Q: One arginine on the target meets a tyrosine, a methionine and an aspartate of the starting minibinder all at once. The target is small ribosomal subunit protein bS16 from Anaerolineae.

Target sequence: MVRIRLRRVGAKKQPSYRVVVAHSESPRDGRFIETIGFYNPRTDPPTVEIKAERALYWLQHGAQPSDPVVRMLRNLGIMDKFARLKAGADIETLLAELAEEKAAAEQKAALEKEAAEAEEAGPAEEVGEEVELAEAEAAEEGVPEKEDTGESSD

Starting binder: DDEEEFELEYIIEYIDDTLAYSHMEYHDYKEKIKEKKKDGEDSSKEVEKAKKILEQINKLEDLLDELEEELEELEEEDDDN

Predicted complex (target, then binder):
Amino acid sequence: MVRIRLRRVGAKKQPSYRVVVAHSESPRDGRFIETIGFYNPRTDPPTVEIKAERALYWLQHGAQPSDPVVRMLRNLGIMDKFARLKAGADIETLLAELAEEKAAAEQKAALEKEAAEAEEAGPAEEVGEEVELAEAEAAEEGVPEKEDTGESSD
Amino acid sequence: DDEEEFELEYIIEYIDDTLAYSHMEYHDYKEKIKEKKKDGEDSSKEVEKAKKILEQINKLEDLLDELEEELEELEEEDDDN
Repeated sequence: MVRIRLRRVGAKKQPSYRVVVAHSESPRDGRFIETIGFYNPRTDPPTVEIKAERALYWLQHGAQPSDPVVRMLRNLGIMDKFARLKAGADIETLLAELAEEKAAAEQKAALEKEAAEAEEAGPAEEVGEEVELAEAEAAEEGVPEKEDTGESSD
Repeated sequence: DDEEEFELEYIIEYIDDTLAYSHMEYHDYKEKIKEKKKDGEDSSKEVEKAKKILEQINKLEDLLDELEEELEELEEEDDDN
């Protein structure tokens, strides 16, 4: 049985994941067939990348994605395209649609990041609750938080 | 021991999947909180959920570290034997 699952590659308490295809019997750190993507939950927004053609190929061949991978595939629109592929749609058309959707989503995310940075520059009243959430994240990673005036790299 | 190593690998994999999924849920709640604050709605329930998810992530990370150390010790039996 072939599975599509996450393989952790990040440092301790700094998780980052590859999306890999492996036999279900394979150890989590052992052999795998192919790397088809990457997930970094520590970026804002989180970084999610999957090679759509490879994902569709493995899904078409009966690979079983783990719960977090299913969620990634659904959010990227790949599961919807897989349903259409099974119904006979042309794969090149589906891949072109996914590429356009990815580009549009990346533009939207960049725009939202600029808008969010403008709102954080204003002292929004979400500070009380988000400070508590951000403090928990900062304790996990040190001090890479929303304050841009820090000279952390200098 | 092969059996113990095999069981440990399964548990570690399950924890990694749970961690990845928990990070995704955490991000979802962060988005919900942002939307509710923009709409002037109360986000207290979503904040409590997000906080519990972070606590779970931290506990699972600590457990993962412990289990990975155990697994590394088992995988090094060739040098000891």

How do they fit together?

A: Every structure and outcome here is computed, with none measured at the bench. That arginine is target R71, beside a nonpolar patch formed by target Y39, P68 and M72. The binder's first helix lies across this patch, while its second offers acidic side chains to target R8, K12, K13 and R28.

Q: The first candidate makes E61->Y and E68->M in the second helix. E61 forms a salt bridge with target R8 and touches target K13; E68 pairs with target R28. Is this a predicted gain of affinity?

A: No, predicted affinity falls far below the start's. No reliable pose emerges. Removing both charges from a basic surface may be responsible, though their effects cannot be separated.

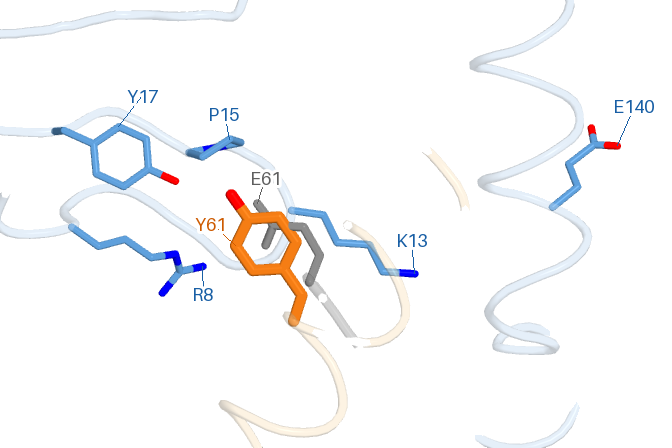
E61->Y near target R8 and K13, with the old side chain gray, the new one orange and target residues blue. These views use one predicted model apiece and draw its polar contacts as dashes; only those that persist from model to model count as bonds in the text.

Q: Take K30->R and K37->D in the first helix. K30 grazes target D44, and K37 has no steady partner. If built, would this candidate be expected to beat the start?

A: Probably not; they'd be even. The pose shifts and R30 pairs with target D44, while D37 stays unengaged. An exposed salt bridge may add little, since water already satisfies both charges.

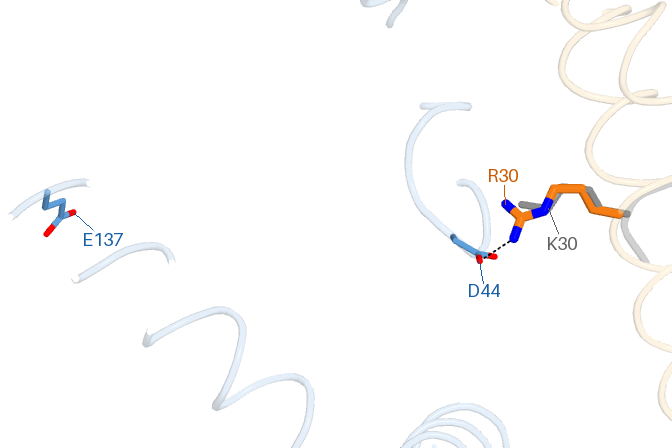
K30->R with target D44 and E137.

Q: Consider E13->N and H23->Y. Binder E13 pairs with target R5 and leans on target R28; H23 rests against target P15 and P41. Does this candidate retain less predicted affinity than the start?

A: No, it retains about the same. Y23 keeps both prolines, which suit a flat ring, and N13 keeps target R28. The pose moves, and the bridges to target R5 and from binder D16 to target R8 disappear, so neither seems essential.

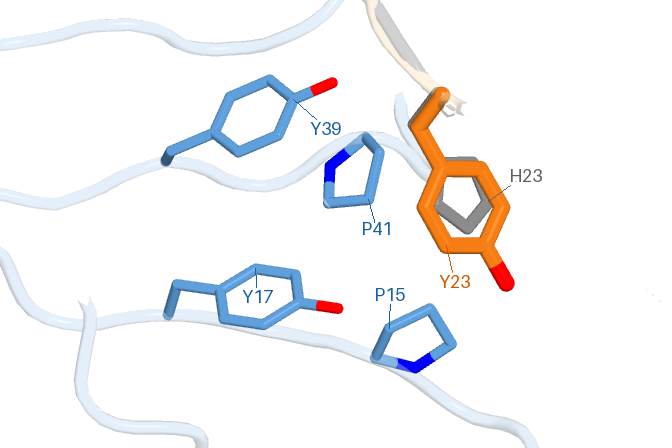
H23->Y near target P15 and P41.

Q: Another candidate combines E13->Q with D17->E. Binder E13 has those same arginine contacts, and D17 touches target P68. Would swapping it for the start improve our hit, as modelled?

A: Yes, an improvement, and it becomes the current lead. Q13 trades the target R5 bridge for a hydrogen bond to target L6's backbone. E17 bonds to that backbone and target S66, while touching target R5 and P68. In the shifted pose, binder A20 also meets target Y39. Better reach toward these polar groups may help, but the mutations share the credit.

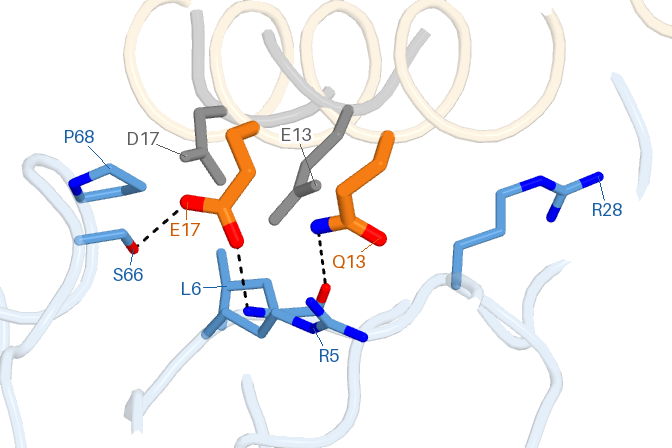
D17->E and E13->Q among target R5, L6, R28, S66 and P68.

Q: Binder K34 has no lasting contact, and K51 now pairs with target E137. True or false: K34->I with K51->R strengthens predicted binding.

A: False; it is essentially unchanged from the current lead. Neither new residue engages the target. As the pose shifts, binder E61 leaves target K13 and binder E68 loses its bridge to target R28. The contacts don't explain why these losses cost so little.

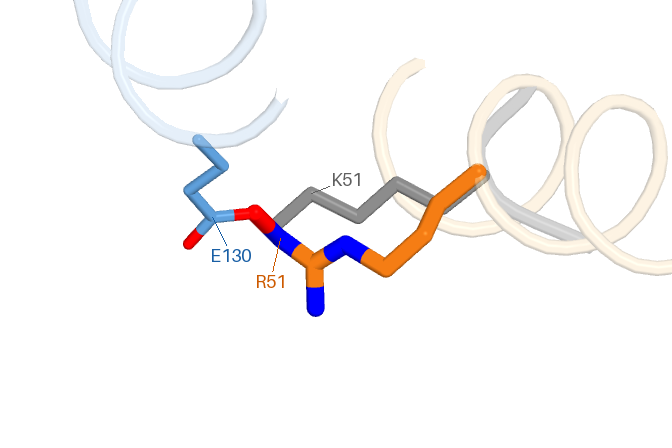
K51->R near target E130, with the old binder laid onto the new pose.

Q: What about E17->V, H23->M and A50->F? Binder E17 bonds to target L6 and S66, H23 lies on the prolines, and A50 brushes target L133. Is affinity predicted to rise?

A: No, it drops far below the current lead's, with no dependable pose. Valine cannot make side-chain hydrogen bonds, methionine lacks a ring, and phenylalanine adds bulk. Any of these could contribute.

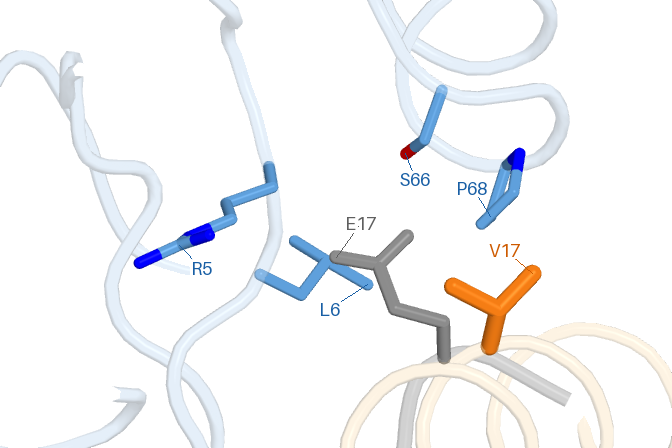
E17->V beside target R5, L6, S66 and P68.

Q: Binder E25, in the first helix, only skims target R71. Would a candidate with just E25->D be expected to beat the current lead?

A: Most likely, yes, and it takes over. D25 forms a salt bridge with target R71. The charge is unchanged, so the shorter side chain probably places it better. This gain belongs to a single mutation.

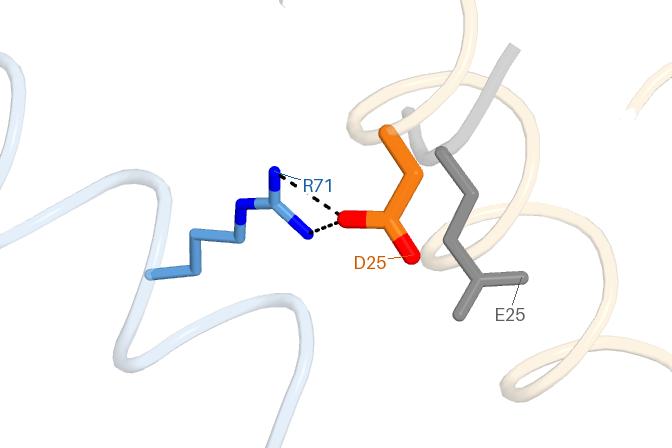
E25->D beside target R71.

Q: Take H23->D and L54->E. H23 contacts target P15 and P41, while L54 has no regular partner. Does this candidate retain less predicted affinity than the current lead?

A: Yes, it retains less. D23 keeps only target P41, and E54 finds no partner. The pose shifts, with binder D65 gaining a bridge to target K12 and binder D16 losing its bridge to target R8. A small charged group may cover the prolines poorly, though E54 could also hurt near the target's acidic helix.

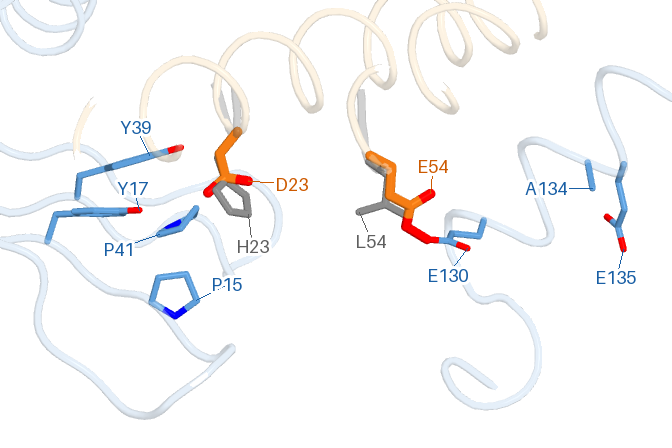
H23->D and L54->E with target P15, P41, A134 and E135.

Q: Binder Q13 bonds to target L6's backbone and touches target R28; D62 pairs with target K13. Would switching to Q13->W with D62->E improve our hit in the predictions?

A: No, a setback. W13 still bonds to that backbone but lies against target R5 and P27 instead of R28. E62 loses target K13. Either the bulky ring or the displaced charge could be responsible.

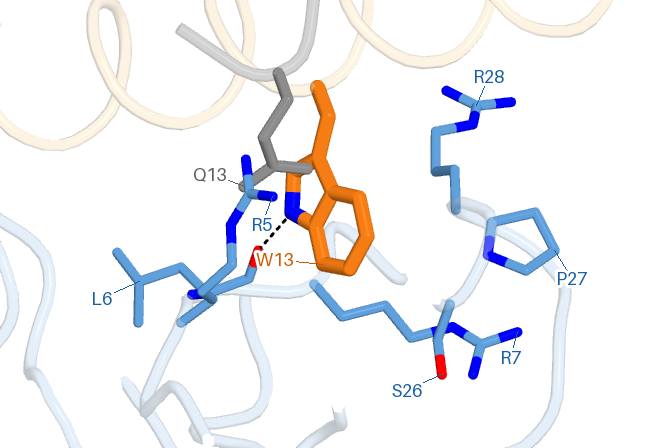
Q13->W near target R5, L6, P27 and R28.

Q: Binder E17 bonds to target L6 and S66, while Y21 lies against target D67, P68 and R71. True or false: E17->D with Y21->Q strengthens predicted binding.

A: False; it stays about level with the current lead. D17 keeps only target P68, and Q21 loses target R71. The pose shifts and binder D16 meets target Y17, perhaps compensating. The tie cautions against treating E17's hydrogen bonds as indispensable.

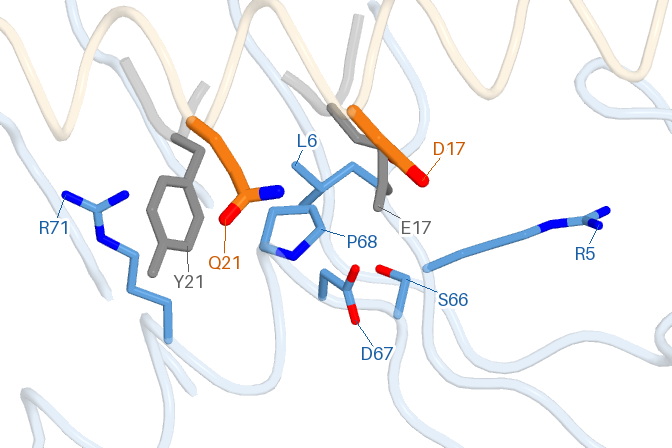
Y21->Q and E17->D near target L6, S66, D67, P68 and R71.

Q: Binder K32 has no stable contact, and K38 just reaches target E119. Do K32->R and K38->R bring a predicted gain of affinity?

A: No, it is about unchanged. Neither arginine holds a contact, so these charge-preserving mutations probably sit too far out to matter.

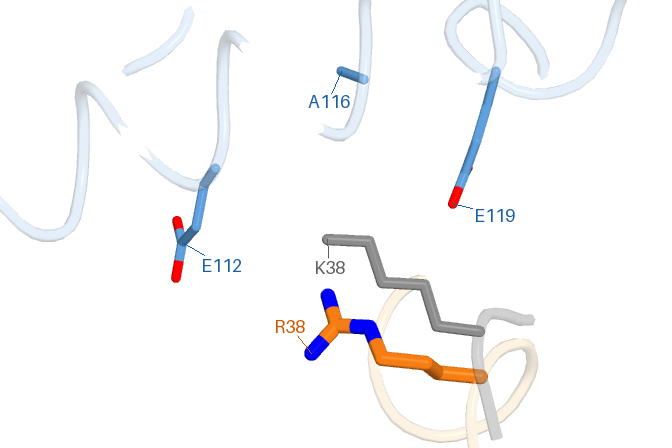
K38->R near target E112, A116 and E119.

Q: Consider Y10->L, K38->H and L54->H. Of the old residues, only K38 even brushes the target, at E119. Would this candidate be expected to beat the current lead?

A: Probably not; they'd be even. L10 stays unengaged, while H38 and H54 merely graze target E119 and A138. Binder Q13 loses its bond to target L6, and binder D16 its bridge to target R8, again suggesting that those links are dispensable.

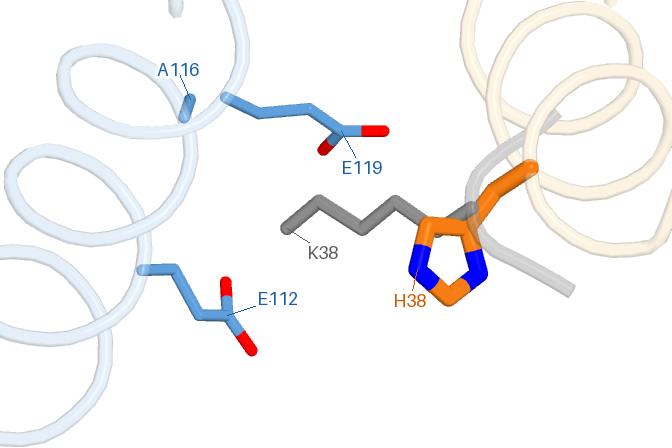
K38->H near target E112, A116 and E119.

Q: Binder Y21 contacts target D67, P68 and R71, and L64 now scarcely touches target R8. With Y21->N and L64->I, is less affinity predicted than for the current lead?

A: No, about the same. N21 keeps target P68 and the backbone bond to target R71, and adds a side-chain bond to that arginine. I64 remains marginal. Polar bonding may make up for the missing ring.

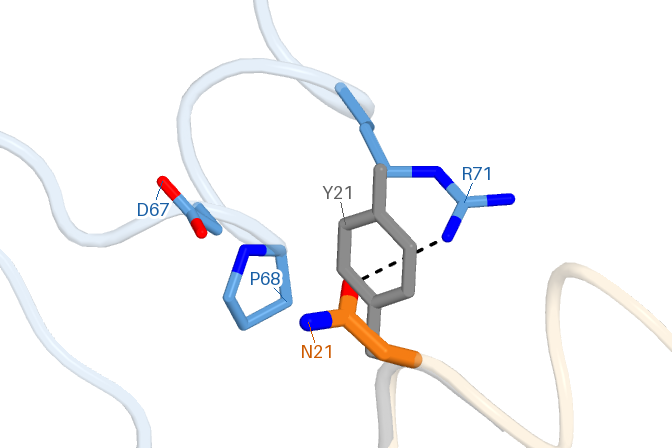
Y21->N beside target D67, P68 and R71.

Q: Another candidate has D25->E, V47->H and E61->N. D25 pairs with target R71, V47 has no steady partner, and E61 pairs with target R8 and touches target K13. Would it improve our hit, as modelled?

A: No, a large setback. The pose moves, E25 and N61 only graze their arginines, and H47 stays unengaged. Undoing the favorable aspartate probably hurts, and neutralizing position 61 may add to the loss.

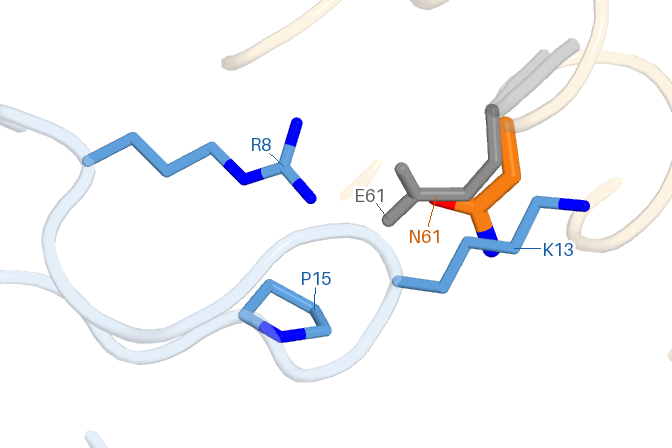
E61->N near target R8, K13 and P15.

Q: Binder A20 nestles against target Y17 and Y39, while L64 skims target R8. True or false: A20->I with L64->D strengthens predicted binding.

A: False; it gets far weaker than the current lead's, and no credible pose is found. Branched isoleucine may not fit against the tyrosines, or aspartate may destabilize the second helix.

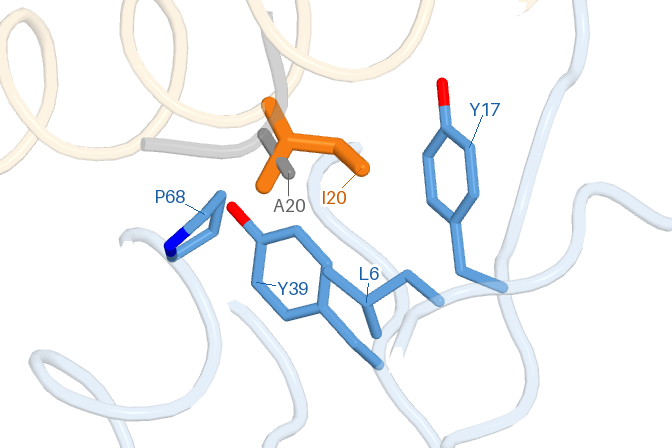
A20->I among target L6, Y17, Y39 and P68.

Q: Binder L19 lightly touches target R8 and Y17, as D65 does target K12 and K13. Are L19->M and D65->E predicted to raise affinity?

A: No, it is about unchanged. M19 remains peripheral. The longer E65 forms a salt bridge with target K12, but pairing with a flexible loop lysine may be worth little.

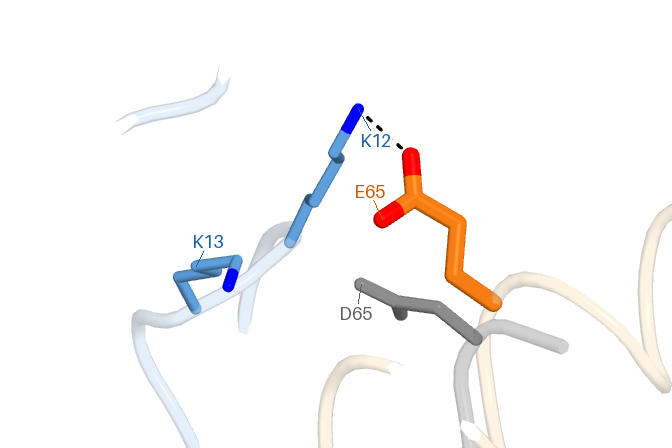
D65->E beside target K12 and K13.

Q: Take K34->R, E55->R and E61->D. K34 and E55 lack steady partners; E61 pairs with target R8 and touches target K13. Would this candidate be expected to beat the current lead?

A: Most likely, yes, and it becomes the current lead. R34 pairs with target D44, while R55 pairs with target E141 and rests on target A138. D61 keeps target K13 but gives up the R8 bridge. Binder D16 gains a hydrogen bond to target Y17, and binder L19 meets target P15. Matching the target's acidic surface plausibly helps, although no mutation is isolated.

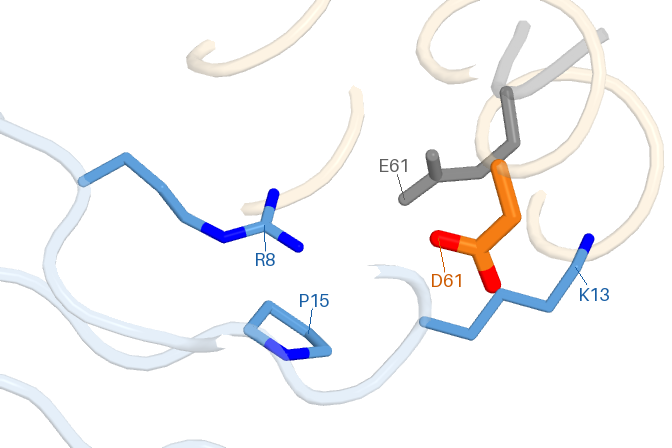
E61->D near target R8, K13 and P15.

Q: Which design is best overall?

A: That one, with far better predicted binding than the start and a confidently modelled interface. It carries E13->Q, D17->E, E25->D, K34->R, E55->R and E61->D.

Final binder: DDEEEFELEYIIQYIDETLAYSHMDYHDYKEKIREKKKDGEDSSKEVEKAKKILRQINKLDDLLDELEEELEELEEEDDDN

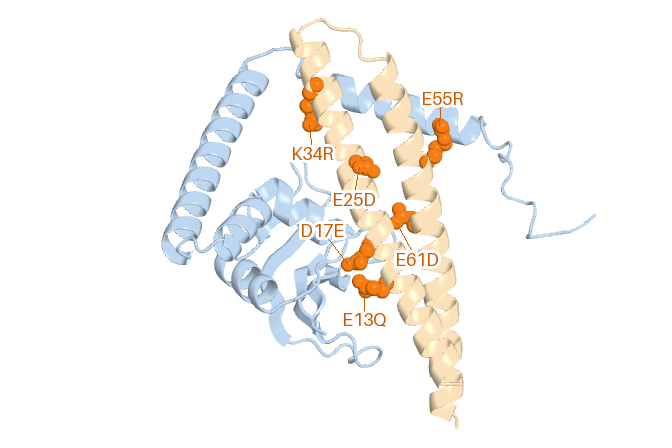
The whole final complex, with the target pale blue, the binder pale orange and side chains that differ from the start as orange spheres.

Q: What does this target want from a binder?

A: The predictions favor a first helix with small A20 against target Y17 and Y39, nonpolar M24 on the patch around target P68, and a ring at 23 against target P15 and P41. Aspartates at 25 and 28 engage target R71, with 25 the best-supported choice. Binder Q13 and E17 are favored together for bonding around target L6 and S66, while position 21 tolerates smaller amides.

Farther out, they favor matching charges: acids at binder 16, 61, 62, 65 and 69 toward target R8, K12 and K13, and bases at 30, 34, 37, 51 and 55 toward target D44, E130, E137 and E141. An extra salt bridge does not always help.

They argue against lengthening D25 and, less firmly because other mutations came along, against bulk at 13 or 20, valine at 17, and losing the ring at 23 or the negative charge at 61.